Q: Which surface does this nanobody cover on its target, an FHA domain-containing protein from a Gammaproteobacteria bacterium?

The target sequence: MAKLILTHDGVNLRDYPLDKDRVSLGRKPENEIQLDDAAVSSTHVVFDRVESSYLEDHYDYYIEDMNSTNGTMVNAIGVDRQLLKHGDVVQVGKHKFLFDSGTGELAETAIYLPDND

The starting nanobody: QVKLQQSGGGLVQPGGSLRLSCAASESITLEYARGWYRQAPGNQRELVATILSDGRIQYADSVKGRFTISRDNAKNTVYLQMNNLEPGDTAVYYCNLLILSRTPTIEDYWGQGTQVTVSS

The two are predicted to dock like this:
Amino acid sequence: MAKLILTHDGVNLRDYPLDKDRVSLGRKPENEIQLDDAAVSSTHVVFDRVESSYLEDHYDYYIEDMNSTNGTMVNAIGVDRQLLKHGDVVQVGKHKFLFDSGTGELAETAIYLPDND
Amino acid sequence: QVKLQQSGGGLVQPGGSLRLSCAASESITLEYARGWYRQAPGNQRELVATILSDGRIQYADSVKGRFTISRDNAKNTVYLQMNNLEPGDTAVYYCNLLILSRTPTIEDYWGQGTQVTVSS
Repeated sequence: MAKLILTHDGVNLRDYPLDKDRVSLGRKPENEIQLDDAAVSSTHVVFDRVESSYLEDHYDYYIEDMNSTNGTMVNAIGVDRQLLKHGDVVQVGKHKFLFDSGTGELAETAIYLPDND
Repeated sequence: QVKLQQSGGGLVQPGGSLRLSCAASESITLEYARGWYRQAPGNQRELVATILSDGRIQYADSVKGRFTISRDNAKNTVYLQMNNLEPGDTAVYYCNLLILSRTPTIEDYWGQGTQVTVSS
């Protein structure tokens, strides 16, 4: 099962499963993932899972910025809507998340430097 | 306010061992991560090892098999056992505490640092 992993200074802290067809992330408590961050919009970004056209019981995961004030970064590049790949780093406000597709290996978390400024 | 008190460190020859300790002034009831970072002169601070409140452990690849993180919850203390030390392990070692809220606000606490020197 795919998930987002909250990271801080190289430490994997908390898992957020992407176990619905749409998972919302934003400042408001109505979001499945709530971030208490003034730089985050009320509903900032959504994660859509879409059944693969080629493989039964496989999903593709898309990230879509919901016209947020400060934007959404994937691997330090601003995005509107994009297919997520295993190991992608999503940044919303001050928070960084590692996308784990559930089918790959995450190789970089234990060695990476702590600060992202 | 939580305070972190480090002990241990010092000068050792290559192949030697040291044990670092980090005591927290109070027990932590929220979700947390405790760990060790190190910083050599001219380098950025890097993660060495961490243990989460749920028992998950992470190590930097450069220390796997040589370093072991452990904790004693009764003493609010975490330990870093460092075996087979190499000159490249020379750094100031900092213990760290991260405390997480539910909507994650992350509070970050640091020990005072201790020098580890591995002289060849």

A: It covers the target's strands and turn from Leu6 to Arg14, along with nearby Gln34, Leu35 and His95. The binder's CDR2 and framework meet the region around the turn, CDR1 pairs with target Arg14, and CDR3 spans the rest. Numbering runs sequentially along each chain rather than following an antibody scheme. All structures here are computed, and effects on binding are predictions drawn from them, not measurements.

Q: What happens when the binder takes p.Leu100Ser and p.Ile106Leu?

A: This step scores far below the start, which remains the parent sequence, meaning the best design so far. Binder Leu100 originally rests against target Leu13 and Arg14, and binder Ile106 against target His8. The variant cannot be placed reliably, so a loss of hydrophobic packing is only a guess.

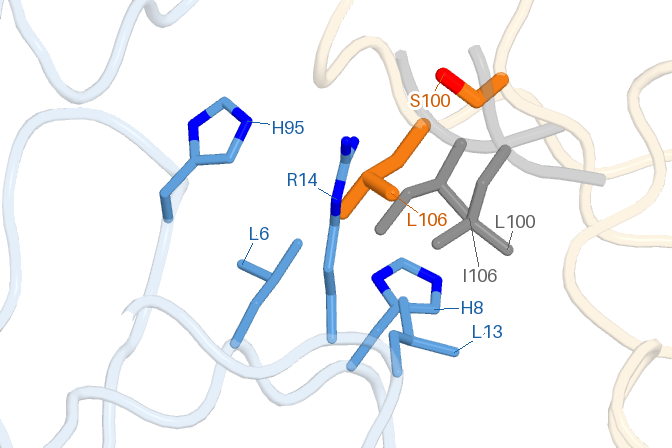
The substitutions p.Leu100Ser and p.Ile106Leu near target His8, Leu13 and Arg14, with old side chains gray, new ones orange and target residues blue. Here and below, any dashes link polar atoms that lie close in one sampled model; only those that persist from model to model count as bonds in the text.

Q: What about p.Tyr32Asn, p.Ile57Met and p.Arg102Pro?

A: Together they are expected to help, and all three enter the parent sequence. Binder positions 32 and 57 make no lasting target contact before or after. Proline keeps arginine's backbone hydrogen bond to target Arg14, and binder Leu98 gains contact with target Val11. Proline may stiffen the loop, but its contribution is not isolated.

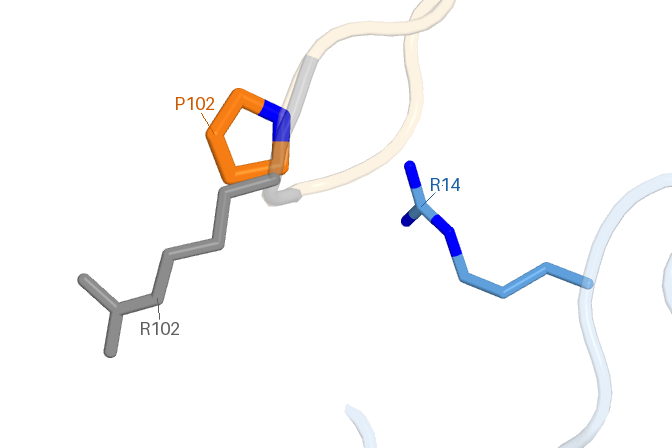
The p.Arg102Pro site beside target Arg14.

Q: How do p.Leu100Tyr and p.Pro102Trp fare?

A: They score below the parent sequence and are dropped. Tyrosine retains leucine's packing and adds a hydrogen bond to the backbone of target Leu13, while tryptophan adds contact with target Gln34. However, binder Leu47 and Leu98 lose target Gly10 and Leu13, respectively, suggesting that the rings disturb the surrounding fit.

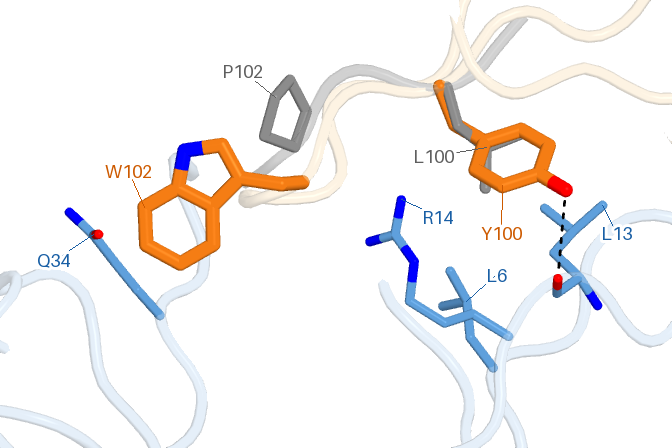
A view of p.Leu100Tyr and p.Pro102Trp with target Leu13, Arg14 and Gln34.

Q: And p.Leu52Phe with p.Pro104Ala?

A: This pair scores above the parent sequence and is kept. Where leucine reaches only target Leu13, the broader phenylalanine also covers target Val11 and Asn12. Alanine gives up proline's packing against target Leu6 and Leu35 but preserves the backbone bond to target His95. Binder Leu100 now reaches target Leu6, and binder Arg56 and Thr103 gain bonds to the backbones of target Asn12 and Asp36, respectively. Either substitution could be responsible.

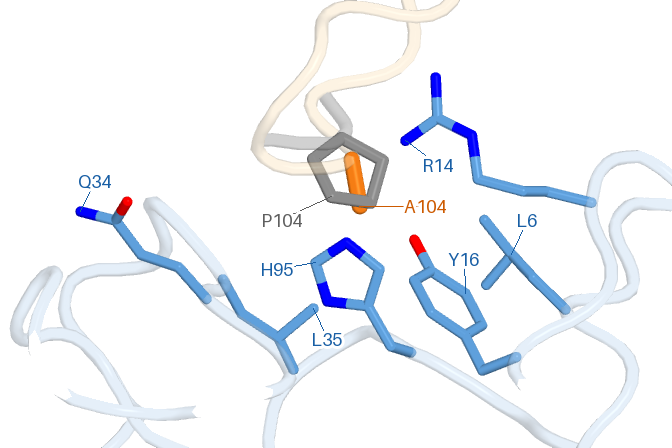
The p.Pro104Ala site among target Leu6, Leu35 and His95.

Q: What comes of p.Phe52His and p.Ala104Ile?

A: They are expected to hurt, so neither stays. Histidine bonds to the backbone of target Leu13 but loses the ring's contacts with target Val11 and Asn12. Isoleucine adds packing against target Leu6, Tyr16 and Leu35, which apparently either fails to compensate or brings its own strain.

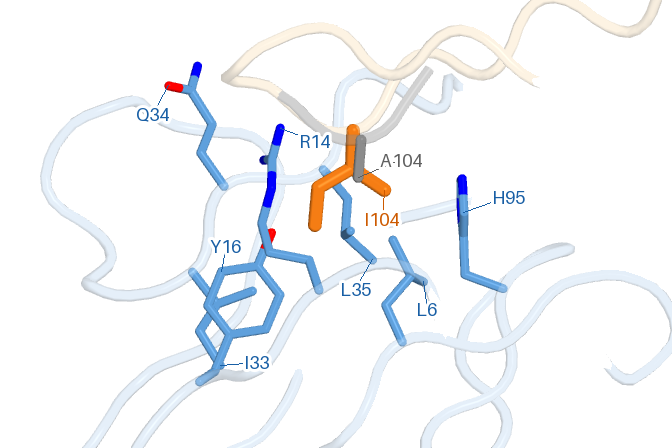
Target Leu6, Tyr16 and Leu35 around p.Ala104Ile.

Q: Suppose the step is p.Leu98Ile with p.Asp108Trp?

A: It scores far below the parent sequence and is discarded. Isoleucine keeps target Leu13 but loses target His8 and Val11. Tryptophan replaces aspartate's hydrogen bond to target His8 with packing against that residue and target Asp9. The binder shifts, perhaps to accommodate the bulky ring.

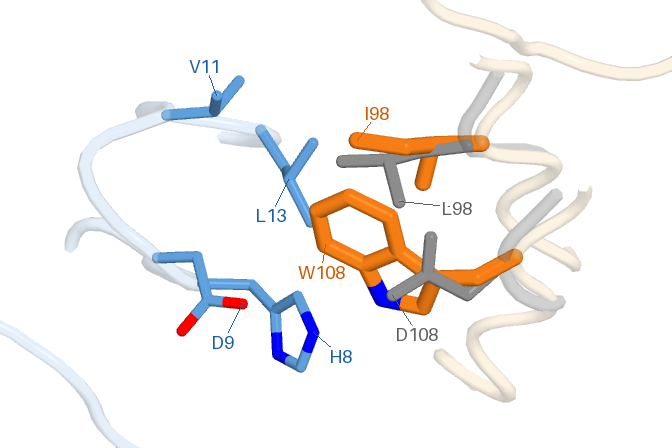
A view of p.Leu98Ile and p.Asp108Trp with target His8, Asp9, Val11 and Leu13.

Q: What do p.Phe52Trp, p.Arg56Lys and p.Pro102Thr do?

A: They are expected to hurt badly, and none is retained. Tryptophan loses target Asn12, and threonine loses the backbone bond to target Arg14. Lysine keeps arginine's charge but neither of its bonds to the target backbone at Asn12 and Leu13, so arginine's branched array of hydrogen-bond donors may matter.

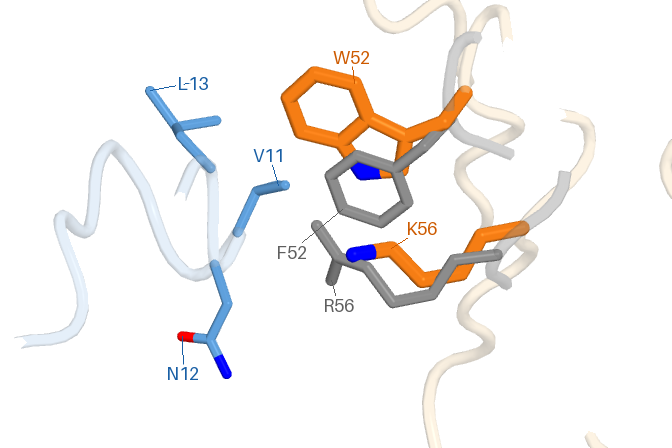
Target Val11, Asn12 and Leu13 beside p.Phe52Trp and p.Arg56Lys.

Q: How about p.Leu100Asp and p.Ala104Thr?

A: The variant scores far below the parent sequence, which stands. Aspartate forms a salt bridge with target Arg14, but leucine's packing disappears, as does binder Glu31's bridge to that same arginine. Threonine adds packing and a hydrogen bond to target Tyr16. Putting a charge beside the target's hydrophobic Leu6 and Leu13 plausibly outweighs these gains.

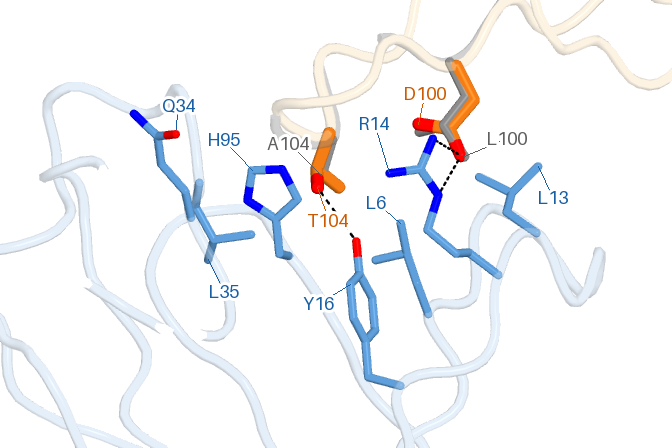
The p.Leu100Asp and p.Ala104Thr sites with target Leu6, Leu13, Arg14 and Tyr16.

Q: And p.Glu31Asp with p.Leu98Ile?

A: They score about level with the parent sequence and are not adopted. The shorter acid still pairs with target Arg14, and isoleucine here maintains leucine's contacts with target His8, Val11 and Leu13. This points toward binder Trp108 as the likelier problem in the earlier step containing p.Leu98Ile.

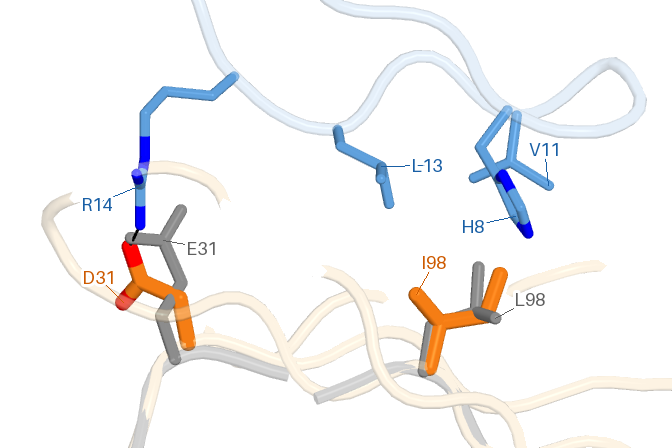
Target His8, Val11, Leu13 and Arg14 with p.Glu31Asp and p.Leu98Ile.

Q: What is the effect of p.Glu31Tyr and p.Thr105His?

A: This step is expected to hurt and is set aside. Tyrosine forfeits the salt bridge to target Arg14, and binder Arg56 loses both bonds to the target backbone. Histidine, like threonine, only grazes target Asp36, making the missing acid the more natural suspect.

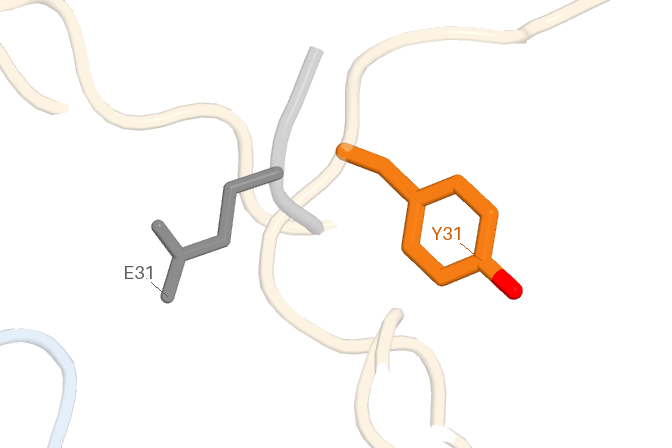
The p.Glu31Tyr site, with the old binder overlaid on the new pose.

Q: Where do p.Arg56Phe, p.Thr103Leu and p.Ile106Asn lead?

A: They score far below the parent sequence and go no further. Phenylalanine lies against target Arg14 instead of bonding to the strand's backbone. Leucine loses threonine's hold on target Gln34 and Asp36, merely brushing target Ala38, and polar asparagine abandons target His8 and Leu13. The binder sits differently altogether, which obscures individual causes.

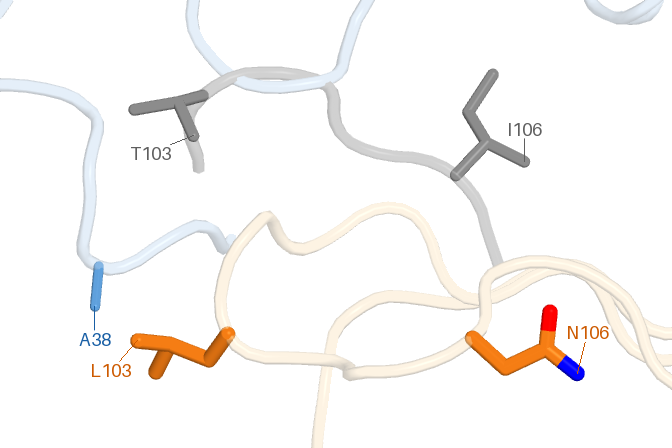
A view of p.Thr103Leu and p.Ile106Asn with target Ala38, the old binder overlaid on the new pose.

Q: What about p.Thr50Arg, p.Phe52Tyr and p.Gln58Tyr?

A: These are expected to hurt greatly and are rejected. Arginine makes fuller contact with target Val11, but binder Tyr52 only skims the strand, and binder Tyr58 loses glutamine's bonds to the target backbone at Gly10 and Asn12. The binder's framework Tyr37 and Leu47 also lose contacts, as though the added bulk props the surfaces apart.

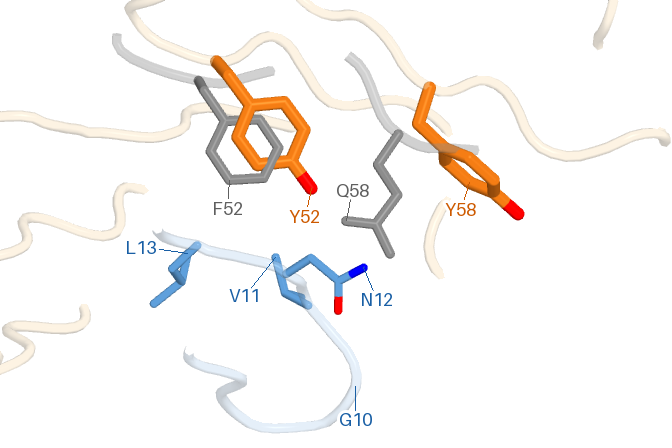
The p.Phe52Tyr and p.Gln58Tyr sites along target Gly10 to Leu13.

Q: How does p.Leu100Ile with p.Ala104Arg compare?

A: It scores far below the parent sequence, so both are dropped. Isoleucine retains only target Leu13 from leucine's contacts. Arginine bonds to target Tyr16 but brings positive charge close to target Arg14. Repulsion may explain why the binder shifts and its Ser101 and Pro102 lose their backbone bonds to that residue.

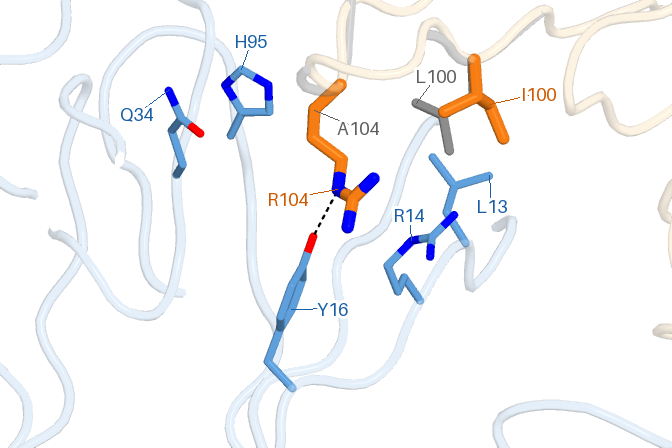
Target Leu13, Arg14 and Tyr16 with p.Leu100Ile and p.Ala104Arg, the old binder overlaid on the new pose.

Q: And p.Pro102Gly with p.Asp108Gln?

A: The pair is expected to hurt and is left out. Glutamine keeps the bond to target His8 and replaces a like-charge encounter with target Asp9 by a hydrogen bond, which looks favorable. Glycine keeps the backbone bond to target Arg14 but may loosen the loop: binder Ser101 loses its own bond there, and binder Leu100 leaves target Leu6.

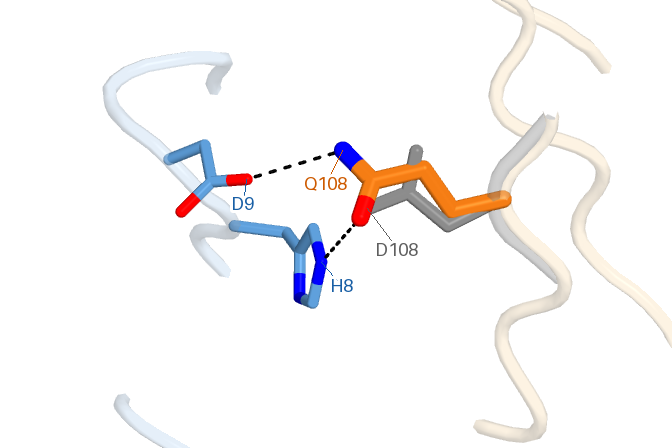
The p.Asp108Gln site near target His8 and Asp9, with the old binder overlaid on the new pose.

Q: What follows from p.Ser101Gly, p.Pro102Gly and p.Ile106Ser?

A: They score far below the parent sequence, which is unchanged. Beforehand, binder Ser101 and Pro102 bond to target Arg14 through their backbones, and binder Ile106 covers target His8 and Leu13. Afterward, no dependable arrangement emerges. A floppier loop with less hydrophobic surface is one possible reason.

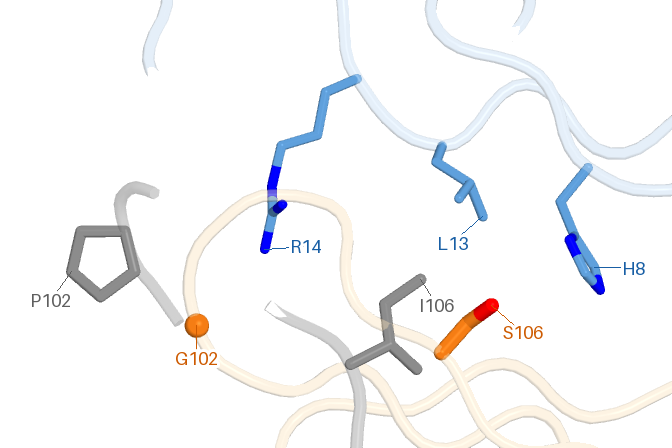
A view of p.Pro102Gly and p.Ile106Ser with target His8, Leu13 and Arg14.

Q: How do p.Glu31Asn and p.Ala104Trp turn out?

A: They are expected to hurt severely and are discarded. Neutral asparagine loses the salt bridge to target Arg14. Tryptophan reaches target Leu6, Leu13, Arg14 and Tyr16 but lacks alanine's backbone bond to target His95. The pose shifts and binder Leu98 and Leu100 each lose packing, suggesting that the ring displaces them.

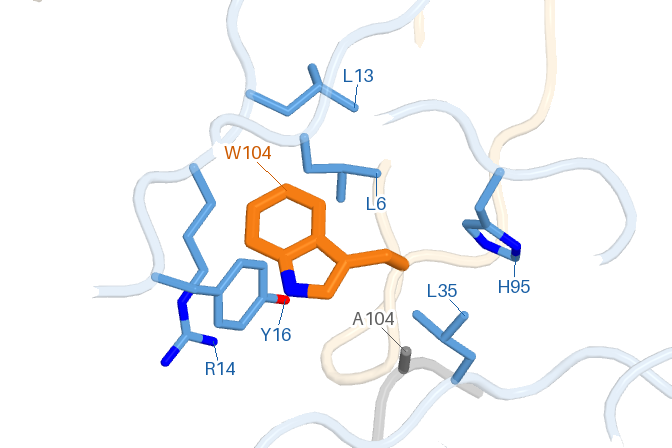
Target Leu6, Leu13, Arg14 and Tyr16 around p.Ala104Trp.

Q: What about p.Thr50Ser and p.Leu98Phe?

A: Little difference is expected, and the parent sequence stays. Serine touches target Val11 as lightly as threonine does. Phenylalanine preserves leucine's contacts and adds target Asp9, so this position seems to have room for a larger hydrophobic group.

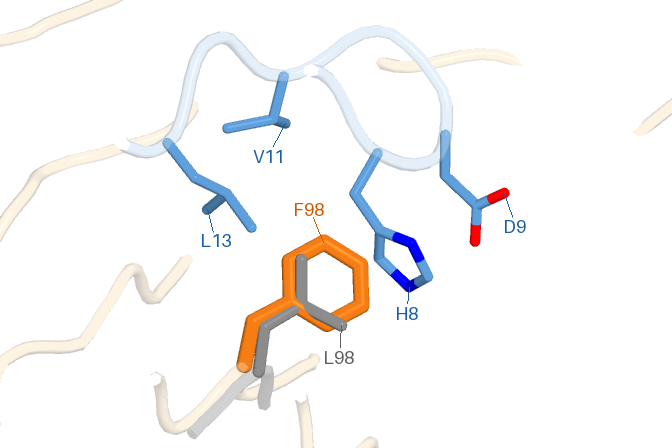
The p.Leu98Phe site beside target His8, Asp9, Val11 and Leu13.

Q: And p.Phe52Leu, p.Ala104Leu and p.Asp108Ser together?

A: They score below the parent sequence and are not kept. Binder Leu52 loses target Val11 and Asn12, and serine gives up the bond to target His8. Binder Leu104 gains target Tyr16 and Leu35, but the loop's backbone bonds to target Arg14 vanish. Reduced strand coverage and a disturbed loop could both contribute.

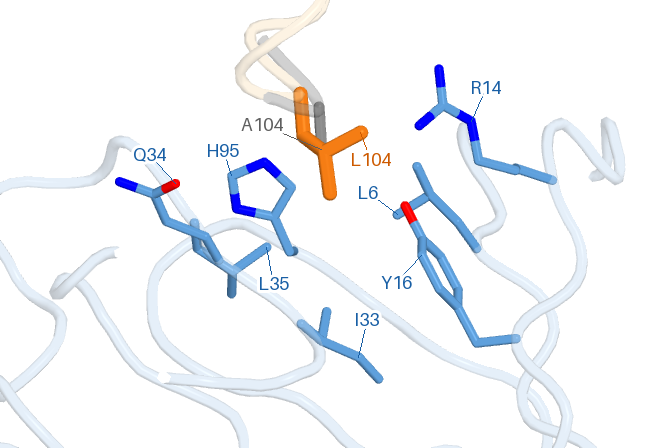
Target Arg14, Tyr16 and Leu35 near p.Ala104Leu, with the old binder overlaid on the new pose.

Q: What happens with p.Arg34Met and p.Asp108Ser?

A: This step is expected to help, and both substitutions are kept. Binder position 34 has no consistent target contact either way. Serine sacrifices the bond to target His8 but removes a negative charge beside target Asp9, while binder Thr50 regains packing against target Val11. Relief of repulsion is plausible, yet the other steps removing this charge score below their parent sequence, so the accompanying substitutions probably matter.

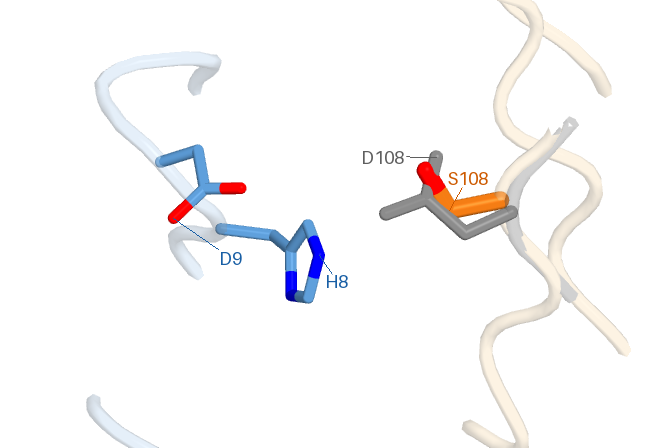
The p.Asp108Ser site beside target His8 and Asp9.

Q: Which design is best overall?

A: It carries p.Tyr32Asn, p.Arg34Met, p.Leu52Phe, p.Ile57Met, p.Arg102Pro, p.Pro104Ala and p.Asp108Ser. It scores far above the start and has a confidently predicted interface.

Its sequence: QVKLQQSGGGLVQPGGSLRLSCAASESITLENAMGWYRQAPGNQRELVATIFSDGRMQYADSVKGRFTISRDNAKNTVYLQMNNLEPGDTAVYYCNLLILSPTATIESYWGQGTQVTVSS

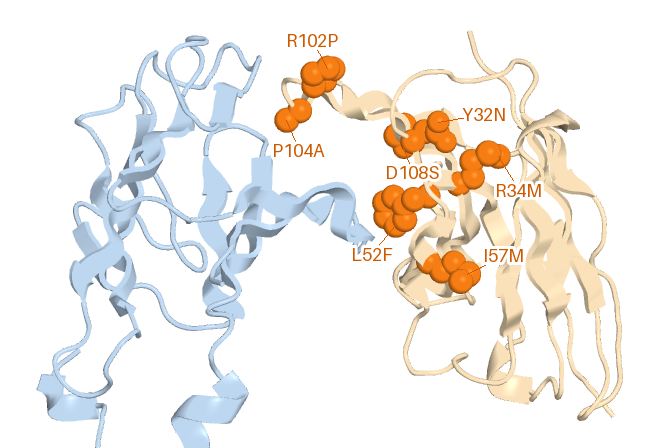
The final complex, with the target pale blue, the binder pale orange and side chains differing from the start as orange spheres.

Q: What does this target want from a binder?

A: The predictions favor hydrophobic cover over target Leu6, His8, Val11 and Leu13, supplied by binder Phe52, Leu98, Leu100 and Ile106, with isoleucine or phenylalanine also tolerable at 98. They favor binder Arg56 and Gln58 as hydrogen-bond partners for the target backbone, and binder Tyr37 against target Asp9. Target Arg14 is best met by an acid at binder position 31 and the backbone of binder Ser101 and Pro102. Further along, binder Thr103 and a small Ala104 make backbone bonds to target Asp36 and His95, and a small neutral residue at binder position 108 may suit nearby target Asp9.

The predictions disfavor binders with bulk or positive charge at 104, polar replacements at 100 or 106, tryptophan at 108, glycines at 101 and 102, or crowding around 50 and 58. Every step combines substitutions, so these preferences are inferences, but added contacts repeatedly fail to pay when they displace the existing network.